Designing a helical minibinder against a HIRAN domain

A surface that mixes leucines and prolines with charged side chains poses two chemical problems: a binder must cover the nonpolar atoms while leaving the charges paired or in water. This site, on a HIRAN domain-containing protein from Bacilli, posed both for a 70-residue minibinder.

Target sequence: MEKHKSLWLVWQNVDTRLFYHVATLSFFDSQYTFQYTHQSEGPQKLKDALKNGYLPHPMFPDLEKEYKSKDLFGAFKRRLPSEIRADFPMILNDLHLTKDYSEMDLLERTRGKLGSDQYSFEKPLKVVNGLLKTSFYINGMAYQNLPENWPDILKTNKKIKLQLEPDNPVDENAVAIYTDFGIKLGYVPRFYASGIAALLNNQMIPDLKINFVNEVGSSSWWVNIEFECELPPLNKDELTGLDPIFEQVI

Starting binder: MVRFSEEELDRIAEEYPELRHYVYFIRYLRRKLDEAGEEDDEEWLDILRNLLNKLQERLQRAVEEARRRR

The target offered a helix carrying Lys47, Leu50 and Lys51, followed by a loop running through Leu55, Pro56, Pro58 and Pro61 to Asp62, Leu63 and Glu64. The binder faced these with its second and third helices. Each mutant was made from, and compared with, the best design so far, called the parent. All structures and effects on binding were computed, not measured.

The first mutant combined Y28R and L51I. Tyr28, on helix 2, had touched target Pro61 and Asp62 and hydrogen-bonded to Asp62 and the Leu63 backbone. Leu51, on helix 3, had rested against target Leu50 and Pro56. Once these mutations were made, the predicted interaction was severely undermined. No reliable binding arrangement emerged, so the cause was unclear, though a new charge or a β-branched side chain might have disturbed packing.

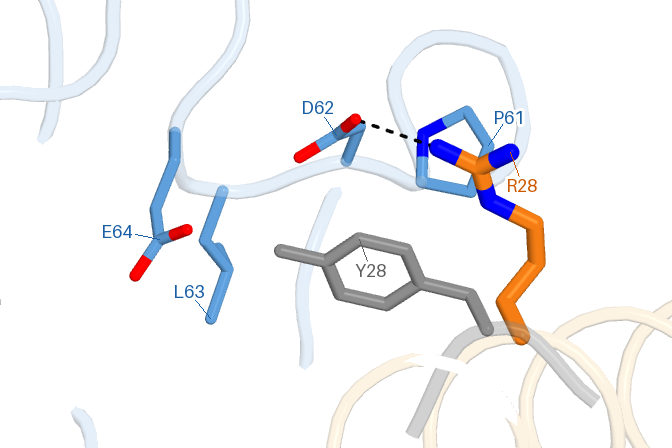
Y28R is shown beside target Pro61, Asp62, Leu63 and Glu64, with the old side chain gray, the new one orange and target residues blue. In every panel, a dashed line is a polar contact in that particular model; some don't hold up in repeat predictions, and the text doesn't count them.

H21P, Y28L and K32R all changed helix 2. His21 had touched target Pro58, Tyr28 had hydrogen-bonded to the loop, and Lys32 had formed a salt bridge with target Glu64. The model said these mutations greatly strengthened the interface, and this mutant became the parent. Pro21 touched target Pro58 and Met59, and binder Tyr22 also reached Pro58. Leu28 stayed against Pro61 and Asp62 without hydrogen bonds, while Arg32 added packing to the Glu64 salt bridge. Better surface fit may have outweighed the lost bonds, but no single mutation could be credited.

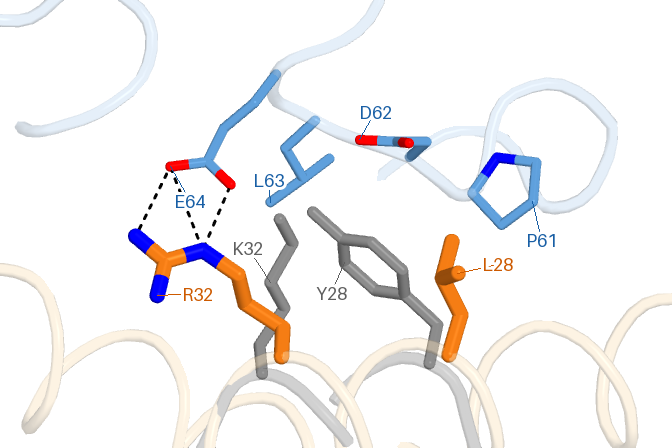
Y28L and K32R are shown with target Pro61, Asp62, Leu63 and Glu64.

R32S replaced the arginine paired with target Glu64, and L55Q replaced binder Leu55, which had leaned from helix 3 onto the target's own Leu55. With these swapped in, the design ended up a much weaker predicted binder. Ser32 made no lasting contact and Gln55 only grazed the leucine. Binder Asp41 gained a salt bridge to target Lys47, but that apparently could not offset these losses and reduced packing around target Pro58.

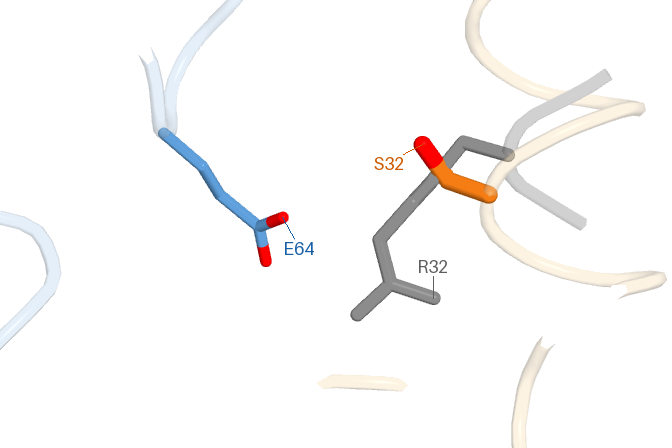
R32S is shown with target Glu64.

L51P and L55F changed two helix 3 leucines that had touched target Pro56 and Leu55, respectively. For this pair, predicted binding suffered badly, and the binder could not be placed with confidence. Proline in mid-helix removes a backbone hydrogen bond, making it a plausible cause, though the phenylalanine could also have contributed.

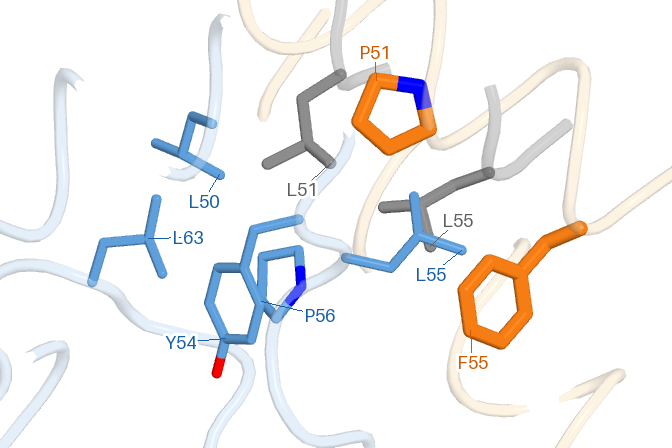
L51P and L55F are shown near target Leu50, Leu55 and Pro56.

R32G, K54M and L55I came together. Arg32 had paired with target Glu64, Lys54 had skimmed target Leu50 and Gly53, and binder Leu55 had met target Leu55. In this mutant, the binder's modelled hold was far weaker. Met54 settled against the target's Leu55, but Ile55 scarcely reached it, Gly32 lost Glu64, and binder Glu43 lost its salt bridge to target Lys47. The missing charge pairs and glycine's tendency to loosen helices were likely contributors.

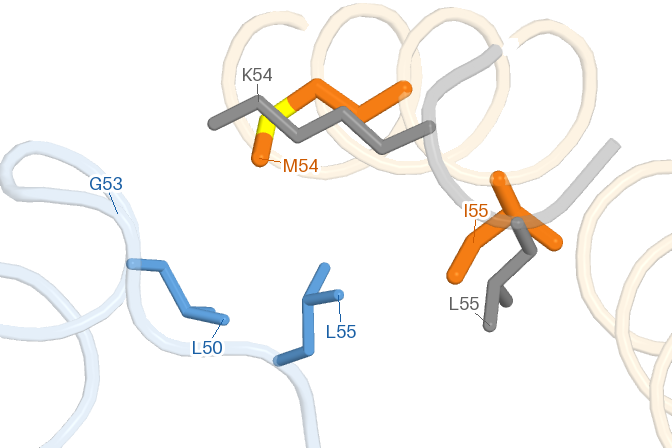
K54M and L55I are shown with target Leu50, Gly53 and Leu55.

W44L and L51Y both altered helix 3. Trp44 had lain against target Leu50 and Leu63 and hydrogen-bonded to Glu64, while Leu51 had covered target Pro56. The computed consequence was that binding worsened sharply, with no dependable complex to inspect. Leucine lacks tryptophan's broad ring and hydrogen-bond donor, and tyrosine may have crowded position 51.

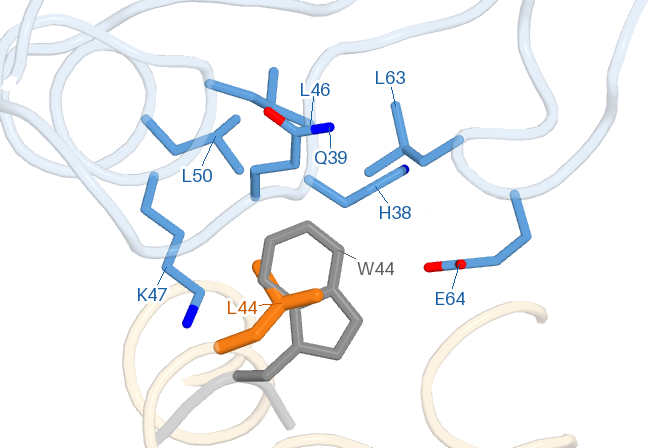
W44L is shown among target residues including His38, Leu50, Leu63 and Glu64.

Y22I and L55W exchanged the binder's Tyr22, which had touched target Pro58, and its Leu55, which had touched target Leu55. Once they were made, the predicted interaction was undermined. Ile22 had no stable partner, and Trp55 merely brushed target Leu55 and Pro56. Both replacements were hydrophobic, which suggested that their shapes were the difficulty.

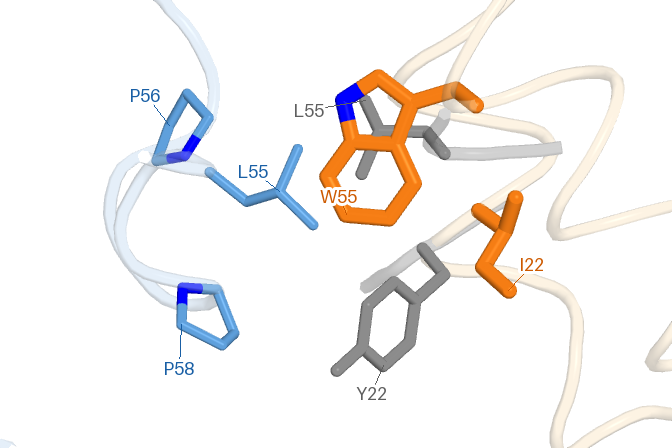
L55W and Y22I are shown with target Leu55, Pro56 and Pro58.

W44A, I47V and R58K lay along helix 3. Trp44 had engaged target Leu50, Leu63 and Glu64, Ile47 had nestled among target Lys47, Leu50 and Lys51, and Arg58 had just reached target Leu55. The model said these mutations greatly weakened the interface, and it offered no trustworthy placement. Shrinking two side chains a helical turn apart probably removed much of the cover over Leu50.

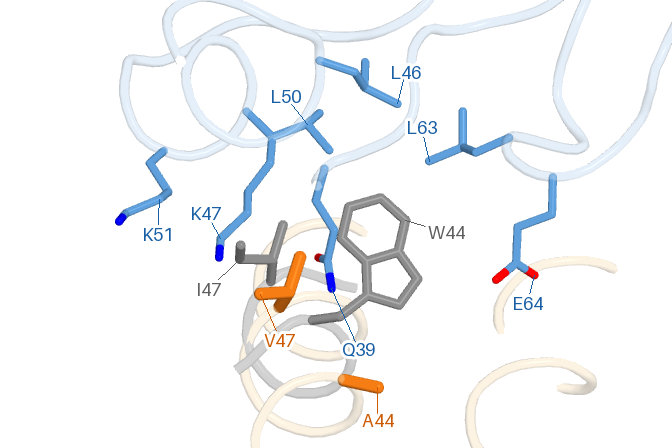
W44A and I47V are laid onto the parent's pose, near target Lys47, Leu50, Lys51 and Leu63.

L28Y and R32K restored two starting residues. Leu28 had touched target Pro61 and Asp62, and Arg32 had both lain against and paired with target Glu64. With the originals swapped in, the design ended up a weaker predicted binder than the parent. Tyr28 recovered its hydrogen bonds and Lys32 kept the salt bridge, but the packing against Glu64 disappeared, as did binder Tyr24's contact with Pro61. The leucine and arginine pair was thus favored, perhaps because exposed hydrogen bonds gain little over bonds to water.

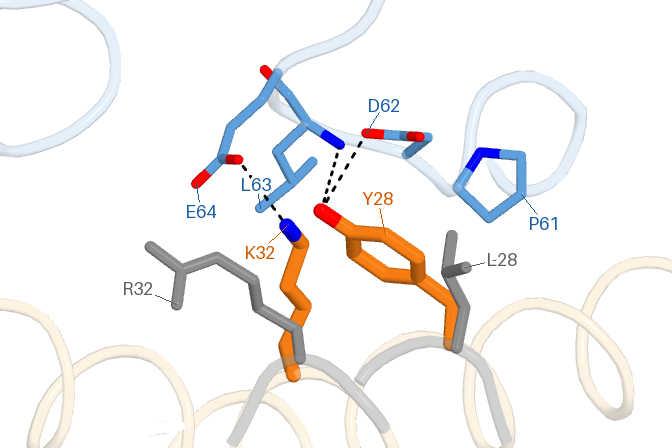
L28Y and R32K are shown with target Pro61, Asp62, Leu63 and Glu64.

Y22W, F25W and L28Y enlarged three helix 2 residues. On the target loop, Tyr22 had touched Pro58, Phe25 had spanned Pro56, Pro58 and Pro61, and Leu28 had met Pro61 and Asp62. In this mutant, the binder's computed hold was weaker. Trp25 added contact with target His57 and a hydrogen bond to the Pro61 backbone, and Tyr28 bonded to Asp62, but Trp22 left Pro58. The extra bulk may have fitted the loop less well despite the added bonds.

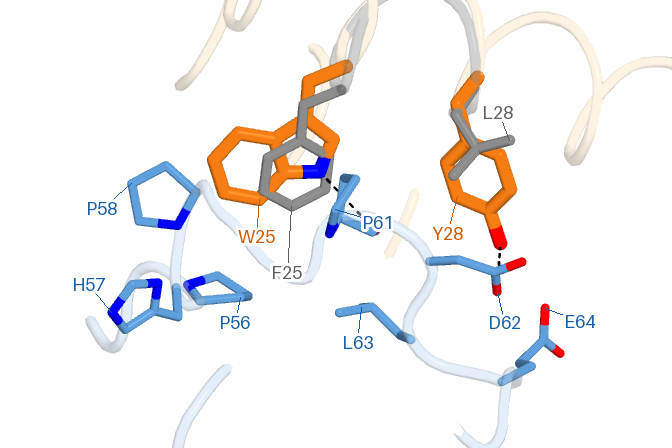
F25W and L28Y are shown with target loop residues including His57, Pro61 and Asp62.

Y22F, F25Y and W44I changed the two rings beside target Pro58 and the tryptophan beside target Leu50, Leu63 and Glu64. With this combination, predicted binding suffered heavily, and the bound geometry was uncertain. Every mutant lacking Trp44 had fared this way, which pointed to the tryptophan, although it was never changed alone.

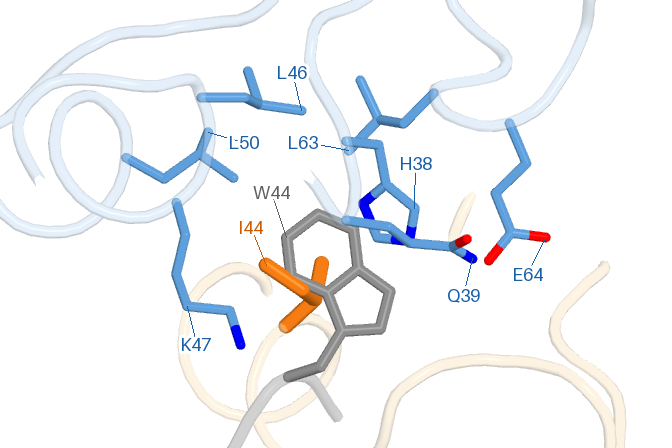
W44I is shown among target residues including Lys47, Leu50, Leu63 and Glu64.

R32V and I47V put valine in place of the arginine at target Glu64 and the isoleucine against the target helix. The modelled consequence was that binding worsened greatly, leaving no convincing complex. Valine cannot form a salt bridge and is a carbon smaller than isoleucine, so either mutation might have been responsible.

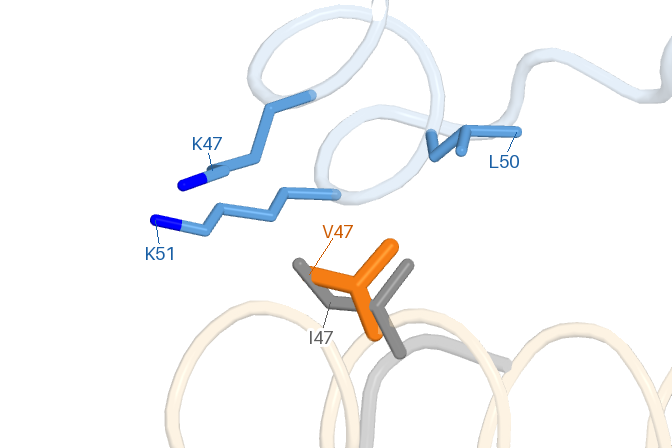
I47V is shown with target Lys47, Leu50 and Lys51.

P21E and Y24M replaced Pro21, which had touched target Pro58 and Met59, and Tyr24, which had touched target Pro61. Once they were made, the predicted interaction was roughly preserved, and the parent was retained. Glu21 kept both contacts, whereas Met24 made no steady one and binder Leu55 lost its packing. Neither Pro21 nor the Tyr24 ring therefore seemed essential.

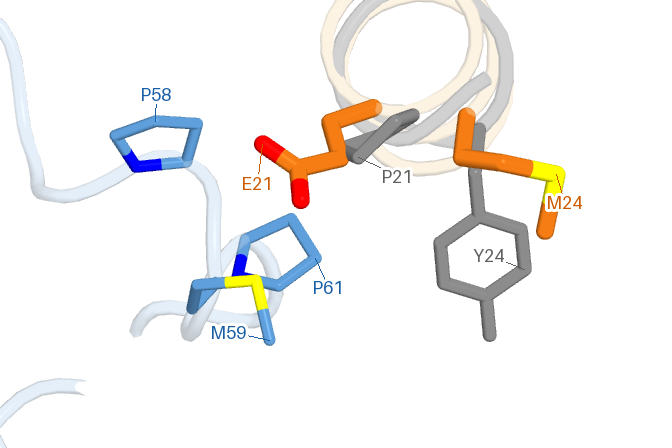
P21E and Y24M are shown with target Pro58, Met59 and Pro61.

Y24R and F25A removed neighboring rings, Tyr24 from target Pro61 and Phe25 from target Pro56, Pro58 and Pro61. The model said the pair strengthened the interface, and this mutant became the parent. Arg24 lay against Pro61, Ala25 hardly touched it, and binder Trp44 gained packing against target Glu64. Several other contacts vanished, including Tyr22's with Pro58, so contacts did not readily explain the gain. Alanine may have stabilized the helix or let it settle differently.

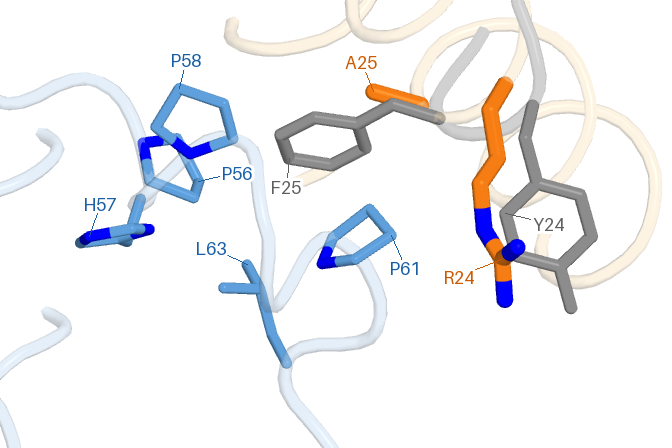
F25A and Y24R are shown near target Pro56, Pro58 and Pro61.

E43D, I47A and R58Y altered helix 3. Glu43 had formed a salt bridge with target Lys51, Ile47 had touched target Lys47, Leu50 and Lys51, and Arg58 had grazed target Leu55. With these swapped in, the design ended up a far weaker predicted binder. It shifted on the target, and although Tyr58 rested against that leucine, Asp43 and Ala47 made no persistent contact. Both were probably too short to reach the target helix.

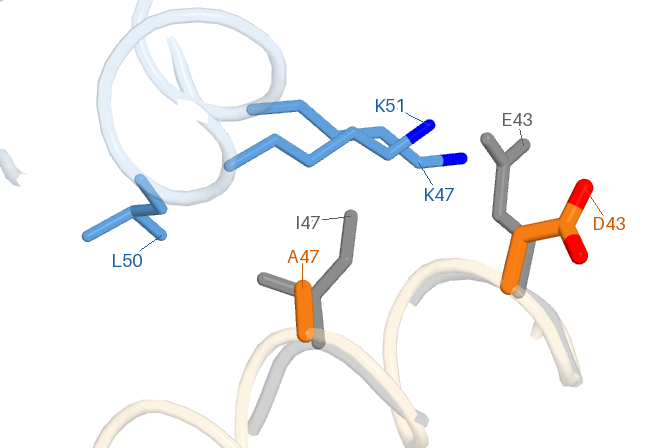
I47A and E43D are shown with target Lys47, Leu50 and Lys51.

The best design overall carried H21P, Y24R, F25A, Y28L and K32R. It had a confidently modelled interface and was predicted to bind far better than the start.

Final binder: MVRFSEEELDRIAEEYPELRPYVRAIRLLRRRLDEAGEEDDEEWLDILRNLLNKLQERLQRAVEEARRRR

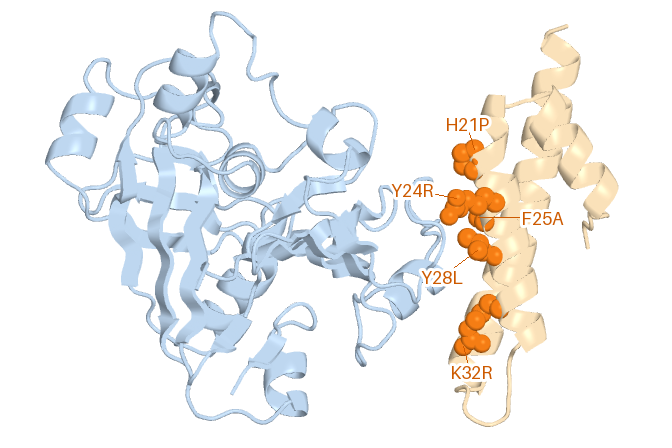
The whole final complex is shown with the target pale blue, the binder pale orange and side chains that differ from the start as orange spheres.

The predictions favored a hydrophobic ridge on helix 3, with Trp44, Ile47 and Leu51 gathered around target Leu50 and the tryptophan also reaching Leu63 and Glu64. They favored long charged side chains on its flanks, Arg32 for target Glu64 and Glu43 for target Lys51. Along the target's prolines, modest coverage sufficed: proline or glutamate at binder position 21, Arg24 together with a small Ala25, and a nonpolar Leu28. They argued against shortening positions 32, 43, 44 or 47, replacing binder Leu51 or Leu55, and loading helix 2 with larger rings. Because every mutant combined mutations, these preferences for individual positions remained inferences.